Side-chain changes in a minibinder against a glutaredoxin

The starting design is an 87-residue minibinder that sits against Glutaredoxin.1 from Actinomycetes, touching it with two helices and the loop between them.

Target sequence: MHDNDSDARVDRLTVYGASWCPDVRRSRALLDRTGIDYDYVDVEADSAAEERVRALQNGARRIPTLLWPDGSHLVEPSDDELSARLV

Starting binder sequence: MNGSVIVKKKFPKLEVIIEDKKKRYRVIADLGYSLLLKRIAKKIVARMVIYFLAGEFDSVEEIVKYLVNKLKSDGIKVSVEEENLSQ

Predicted complex (target, then binder):
Amino acid sequence: MHDNDSDARVDRLTVYGASWCPDVRRSRALLDRTGIDYDYVDVEADSAAEERVRALQNGARRIPTLLWPDGSHLVEPSDDELSARLV
Amino acid sequence: MNGSVIVKKKFPKLEVIIEDKKKRYRVIADLGYSLLLKRIAKKIVARMVIYFLAGEFDSVEEIVKYLVNKLKSDGIKVSVEEENLSQ
Repeated sequence: MHDNDSDARVDRLTVYGASWCPDVRRSRALLDRTGIDYDYVDVEADSAAEERVRALQNGARRIPTLLWPDGSHLVEPSDDELSARLV
Repeated sequence: MNGSVIVKKKFPKLEVIIEDKKKRYRVIADLGYSLLLKRIAKKIVARMVIYFLAGEFDSVEEIVKYLVNKLKSDGIKVSVEEENLSQ
């Protein structure tokens, strides 16, 4: 199954990030502790992913950006903000 | 990692010197006398310093990449100068 639409929804929680970013590592560590299945996409390796991130935040490209299947998203959340979203 | 970070405020520019024994990077951000961009840049630099002191970066190149990408994500013009330091 392929997601081939840059404006499209995602099948499950998706984290857009890059390996050099401690903010991304921190959010992923929280998700990993909760056991929630999620996809990770490196925006430097996938130009369609970068375009999606920009579309969600009015042209900015802040990471991490977390996108849920219902179309809601968080940009650069604190651990408290992310934890609250997961409950 | 073994390195240092020096922050110089010479508005309308912000300079951050990031170096180890082998290389010096000078990251220059043009804030254009914007109070908003000044506030944004201060927060980004403070977070970078916190991560640096916490040992979150593996190299001076990672610090530079973090700083440059975060500043550019908010529309700040950034340039980087690199200098090899002879041993």

The binder's first helix and loop meet a helical stretch of the target at Pro22, Asp23 and Arg25. Its second helix also reaches target loop residues, including Trp20, Arg61, Arg62 and Glu76. Every structure and effect described here comes from a computed prediction of the interface, not from measurement.

Trial 1. What does Lys65→Arg do in the binder's second helix? Result: The change is predicted to be harmless, with no advantage. Both side chains lie against target Trp20 and form a salt bridge with target Glu44, so either long, positive residue seems to serve. The starting design remains the current lead.

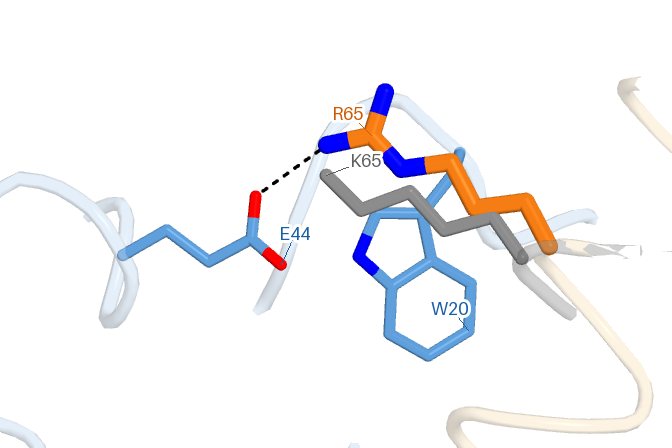
Lys65→Arg beside target Trp20 and Glu44, with the old side chain gray, the new one orange and target residues blue. In every panel, a dashed line is a polar contact in that particular model; the text goes by what most predictions agree on, which may be fewer bonds.

Trial 2. How does Lys70→Trp, further along that helix, fare? Result: It is predicted to be very harmful. Lysine pairs with target Asp23 and Glu76 and hydrogen-bonds to the backbone of target Ile63. Tryptophan trades these bonds for packing against target Cys21, Ile63 and Glu76, while binder Glu56 loses its salt bridge to target Arg25. A bulky ring probably fits this polar site poorly.

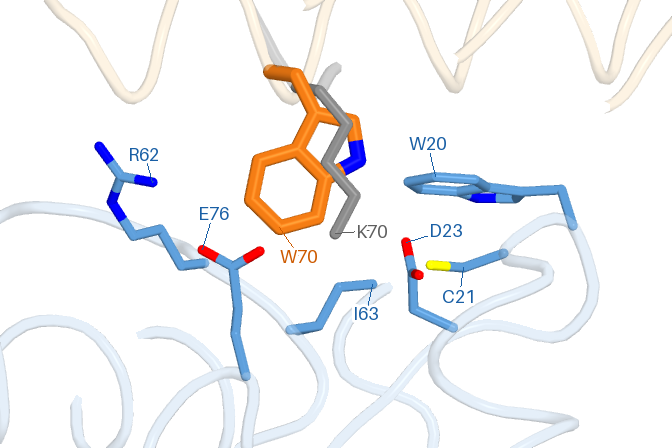
Lys70→Trp among target Trp20, Cys21, Asp23, Arg62, Ile63 and Glu76.

Trial 3. What if Tyr66→Leu puts a branched aliphatic side chain in the second helix? Result: The prediction is strongly harmful. Tyrosine rests on target Trp20, Cys21 and Pro22 and hydrogen-bonds to Asp23. The variant cannot be placed reliably on the target, so its contacts are unknown, but losing the broad ring and its hydroxyl is a plausible cause.

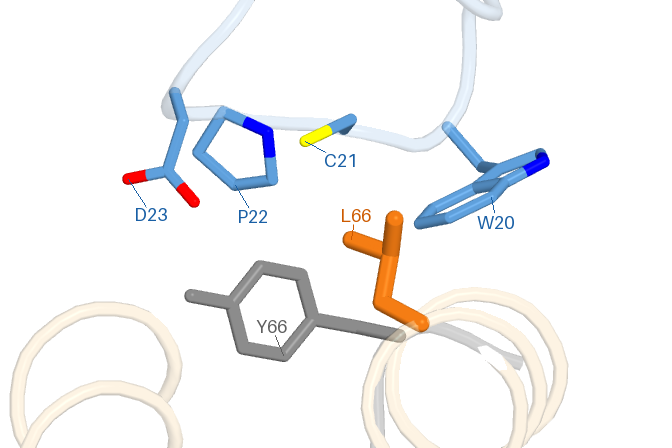
Tyr66→Leu, with the variant laid onto the earlier design's pose, near target Trp20, Cys21, Pro22 and Asp23.

Trial 4. In the binder's loop, what follows from Phe57→Lys? Result: This is predicted to be very harmful. Phenylalanine lies against target Pro22, whereas lysine finds no lasting partner. Neighbouring binder Glu56 also loses its hold on target Pro22 and Arg25, which suggests that the nonpolar ring helps seat the loop.

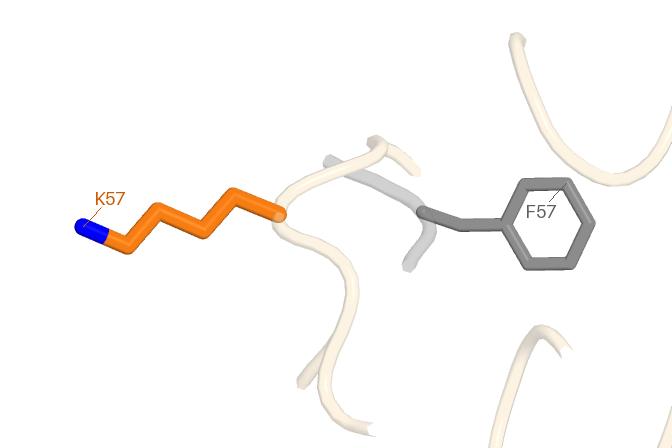
Phe57→Lys, with the old binder laid onto the new pose and no target residue near enough to draw.

Trial 5. Does Ser73→Gln in the second helix make a difference? Result: It is predicted to be harmless but no better, and serine stays. Both residues touch target Arg61 and Arg62, and glutamine adds hydrogen bonds to their backbone. Extra bonds in a model need not bring a gain, perhaps because ordering a longer side chain has its own cost.

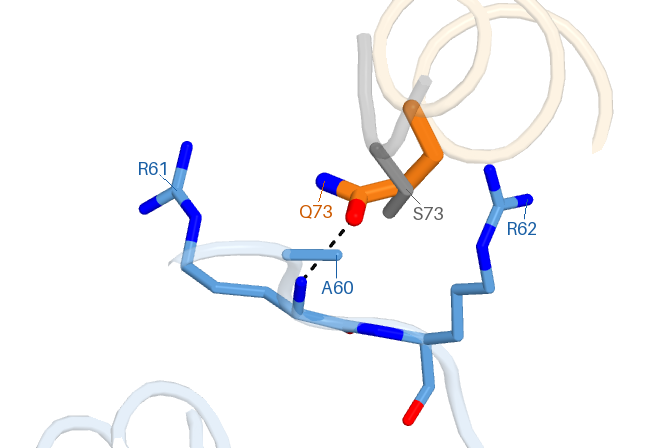
Ser73→Gln beside target Ala60, Arg61 and Arg62.

Trial 6. What comes of Asp58→Tyr in the loop? Result: The change is predicted to be helpful. Aspartate has no consistent contact, while tyrosine lies against target Arg25, whose salt bridge switches from binder Glu56 to binder Glu62. Aromatic rings pack well with arginine, so both the ring and the new pairing may contribute. This variant becomes the current lead.

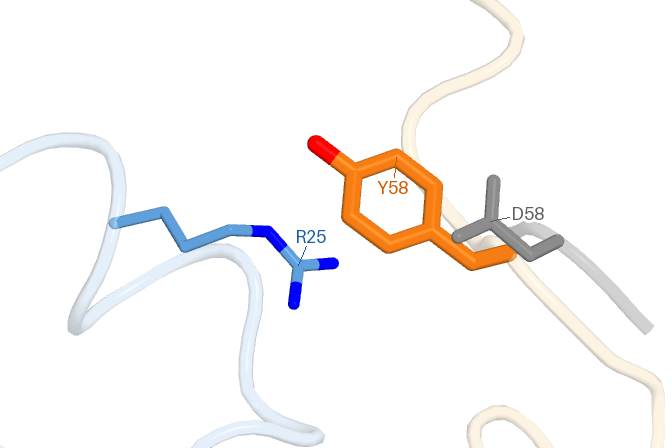
Asp58→Tyr beside target Arg25.

Trial 7. How does the first helix respond to Arg47→Val? Result: The swap is predicted to be harmless, and the current lead stands. Arginine forms a salt bridge with target Asp23 but also sits near the positive target Arg26. Valine engages neither, so losing an attraction and a repulsion together may roughly balance out.

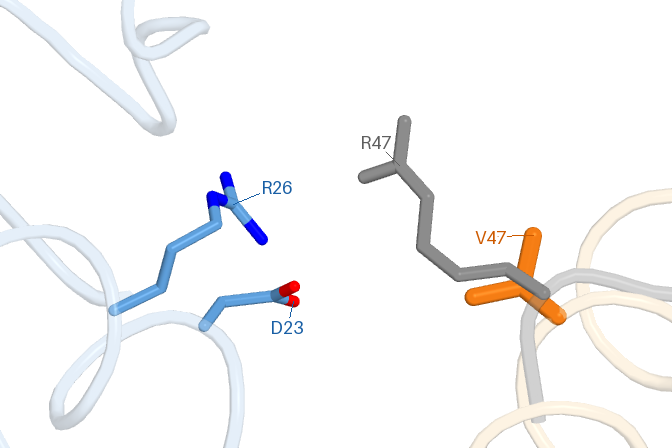
Arg47→Val with target Asp23 and Arg26.

Trial 8. And what of Tyr51→Glu, one turn along? Result: Here the predicted effect is harmful. Tyrosine packs against target Pro22 and Asp23 and hydrogen-bonds to Asp23 and Arg26. Glutamate gains a salt bridge with Arg26 but brings negative charge close to Asp23, which also loses its hydrogen bond from binder Tyr66. The repulsion and lost contacts apparently outweigh the new pair.

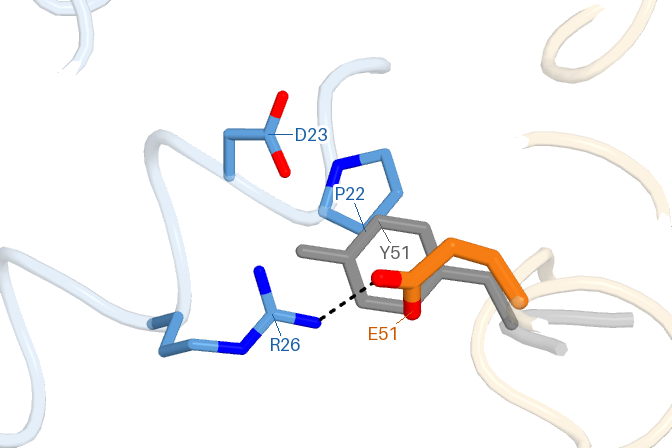
Tyr51→Glu beside target Pro22, Asp23 and Arg26.

Trial 9. What happens when Asp74→Glu lengthens an acidic side chain in the second helix? Result: The extra length is predicted to be harmless. Either carboxylate forms a salt bridge with target Arg62, consistent with the even outcome. The current lead keeps aspartate.

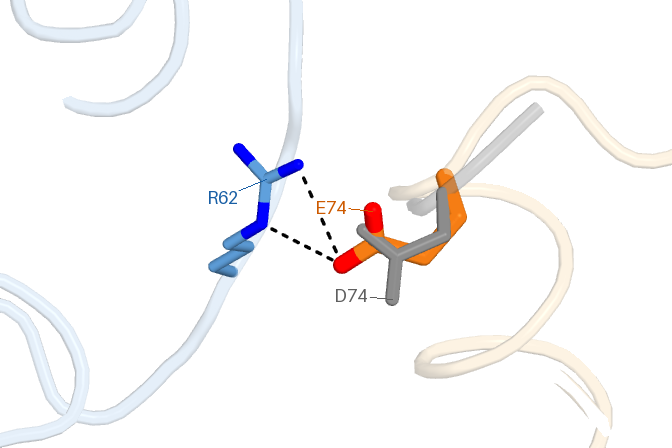
Asp74→Glu beside target Arg62.

Trial 10. What is the effect of a neutral amide, introduced by Lys70→Gln? Result: It is predicted to be helpful, and Gln70 joins Tyr58 in the current lead. Lysine's salt bridges to target Asp23 and Glu76 and its bond to the Ile63 backbone give way to a hydrogen bond with Glu76. Binder Ser73 gains a bond to the backbone of target Arg61, while binder Tyr66 loses its bond to Asp23. These contacts do not readily explain the gain. Glutamine may be easier to bury than a charge, without tryptophan's bulk.

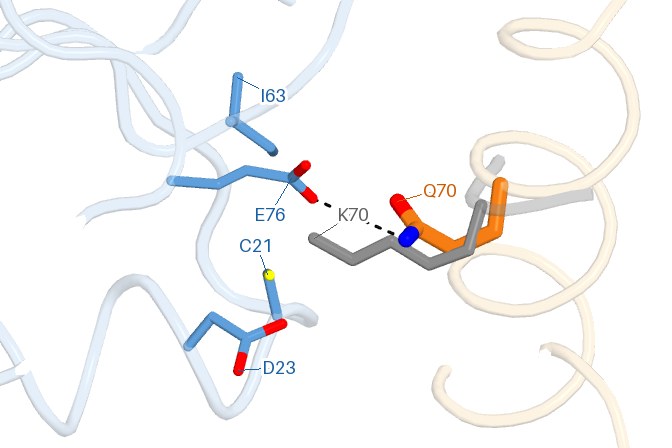
Lys70→Gln among target Cys21, Asp23, Ile63 and Glu76.

Trial 11. How does the same amide do in the loop, as Phe57→Gln? Result: A very harmful effect is predicted. The ring that rests on target Pro22 is gone, and the complex has no dependable modelled arrangement. Together with the lysine variant, this suggests that the position needs a nonpolar surface.

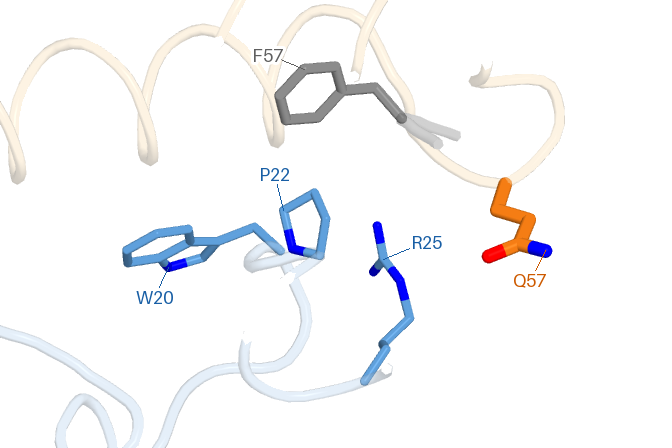
Phe57→Gln, with the variant laid onto the earlier design's pose, near target Trp20, Pro22 and Arg25.

Trial 12. What does removing a hydroxyl through Tyr58→Phe do? Result: The removal is predicted to be harmless. Phenylalanine lies against target Arg25 as tyrosine does, so the ring is probably the useful part. Tyr58 stays in the current lead.

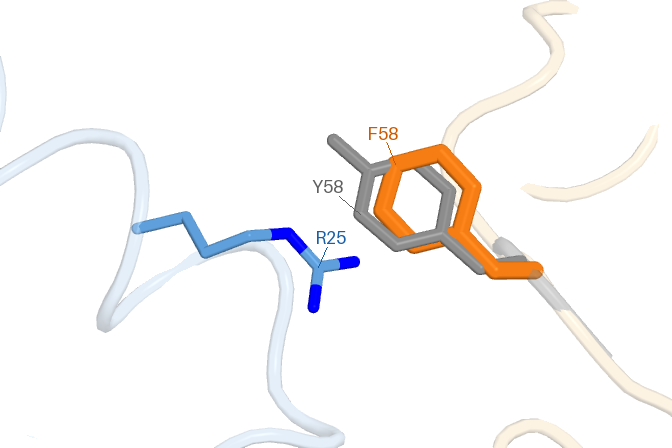
Tyr58→Phe beside target Arg25.

Trial 13. Where does Asp74→Trp leave the design? Result: This change is predicted to be severely harmful. The salt bridge with target Arg62 disappears, and tryptophan makes no stable contact in its place. Binder Ser73 also loses its hydrogen bonds to target Arg61 and Arg62, so the acid may secure this part of the helix against the target's loop.

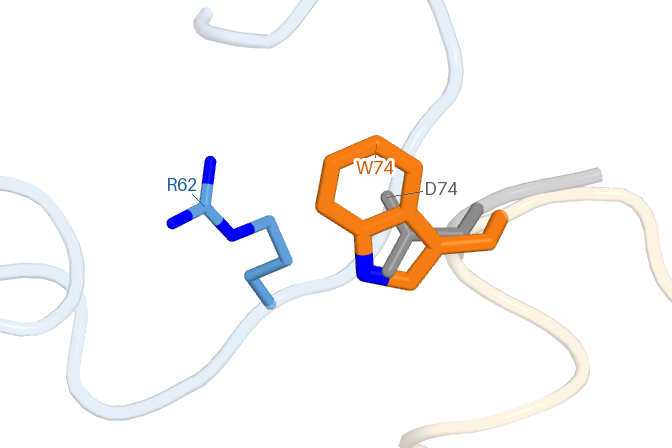
Asp74→Trp with target Arg62.

Trial 14. What if Tyr66→Trp exchanges one aromatic side chain for another? Result: The exchange is predicted to be helpful and enters the current lead. Tyrosine at this stage touches target Trp20, Cys21 and Pro22 without bonding to Asp23. Tryptophan keeps the Trp20 and Pro22 contacts and hydrogen-bonds to Asp23, while binder Arg47 gains salt bridges with target Asp23 and Glu76. The indole seems well suited, offering a broad face and a hydrogen-bond donor together.

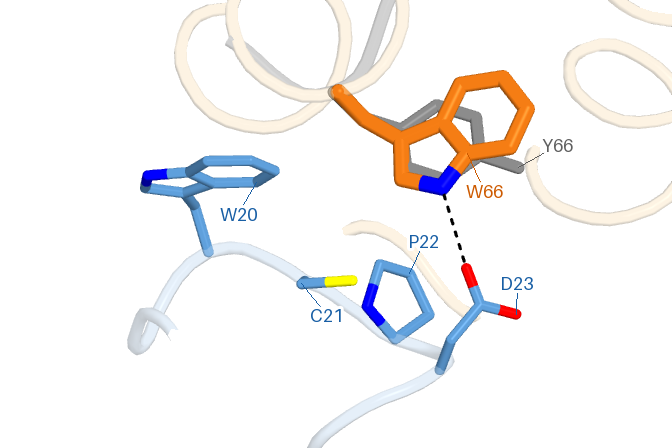
Tyr66→Trp beside target Trp20, Cys21, Pro22 and Asp23.

Trial 15. How does a charge reversal, Glu62→Arg, play out in the second helix? Result: It is predicted to be very harmful. Both residues touch target Trp20, but glutamate's salt bridge with target Arg25 becomes a close approach of two positive charges. New contacts, including arginine's hydrogen bond to the backbone of target Ser19 and binder Glu56 pairing with Arg25, apparently cannot compensate.

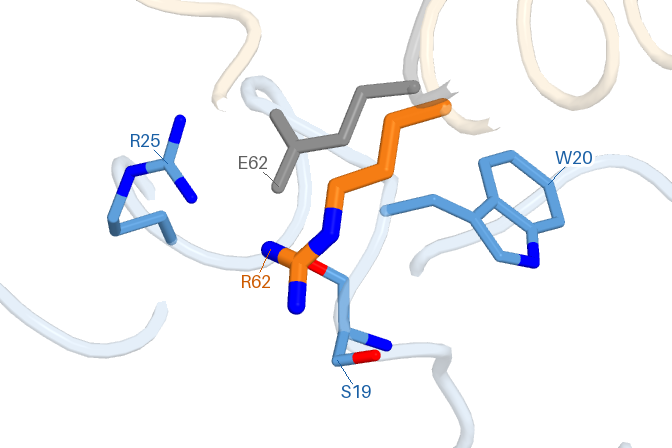
Glu62→Arg near target Ser19, Trp20 and Arg25.

Trial 16. What does Asp74→Glu do now that the binder carries Gln70 and Trp66? Result: This time it is predicted to be harmful. Both acids still pair with target Arg62, so the contacts leave the difference unexplained. A change tolerated in one design may not be tolerated in a close relative.

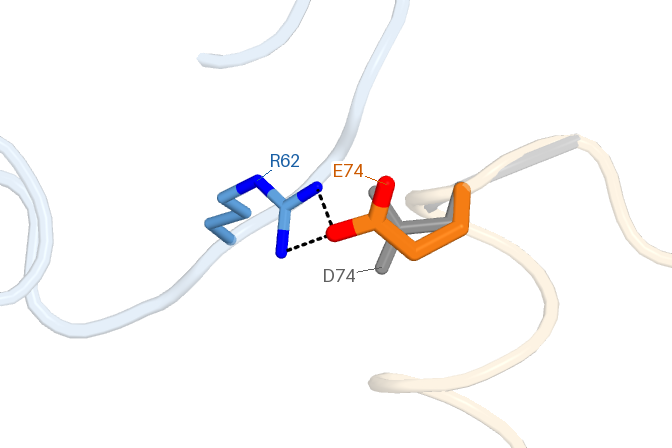
Asp74→Glu next to target Arg62.

Trial 17. What happens with Glu62→Lys? Result: Lysine is predicted to be very harmful here. It stays against target Trp20 but cannot pair with target Arg25, which instead bonds with binder Glu56 and Tyr58. No close approach of like charges appears, so the loss of glutamate's salt bridge is the likelier cause shared by both reversals.

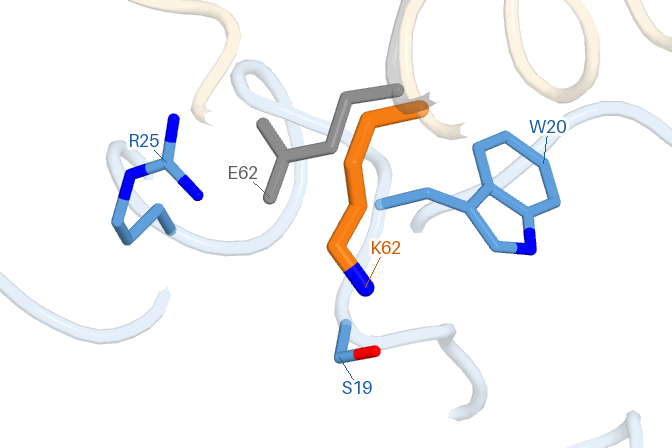
Glu62→Lys near target Ser19, Trp20 and Arg25.

The best design overall carries Asp58→Tyr, Lys70→Gln and Tyr66→Trp. It is predicted to be far better than the start, and its interface is modelled with confidence.

Final binder sequence: MNGSVIVKKKFPKLEVIIEDKKKRYRVIADLGYSLLLKRIAKKIVARMVIYFLAGEFYSVEEIVKWLVNQLKSDGIKVSVEEENLSQ

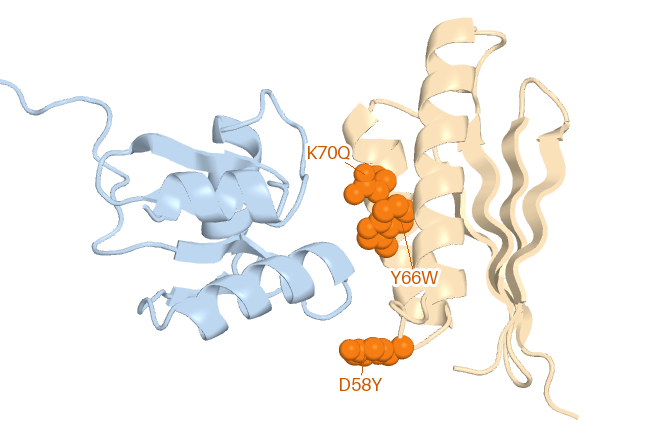
The whole final complex, with the target pale blue, the binder pale orange and side chains that differ from the start as orange spheres.

Against this target, the predictions favor aromatic side chains around the stretch from Trp20 to Arg25. Binder Trp66 covers target Trp20 and Pro22, binder Phe57 and Tyr51 also meet Pro22, and Trp66 and Tyr51 both hydrogen-bond to target Asp23. At binder position 58, either tyrosine or phenylalanine suits target Arg25.

Around these rings, the predictions favor acids facing the target's arginines: binder Glu62 for Arg25 and binder Asp74 for Arg62, where aspartate is the safer length. Neutral, polar glutamine does best of the residues tried at binder position 70, while positions 47, 65 and 73 tolerate the alternatives tested. The changes to avoid in the binder are replacing the rings at 51, 57 or 66 with non-aromatic side chains, putting positive charge at 62, and placing tryptophan at 70 or 74.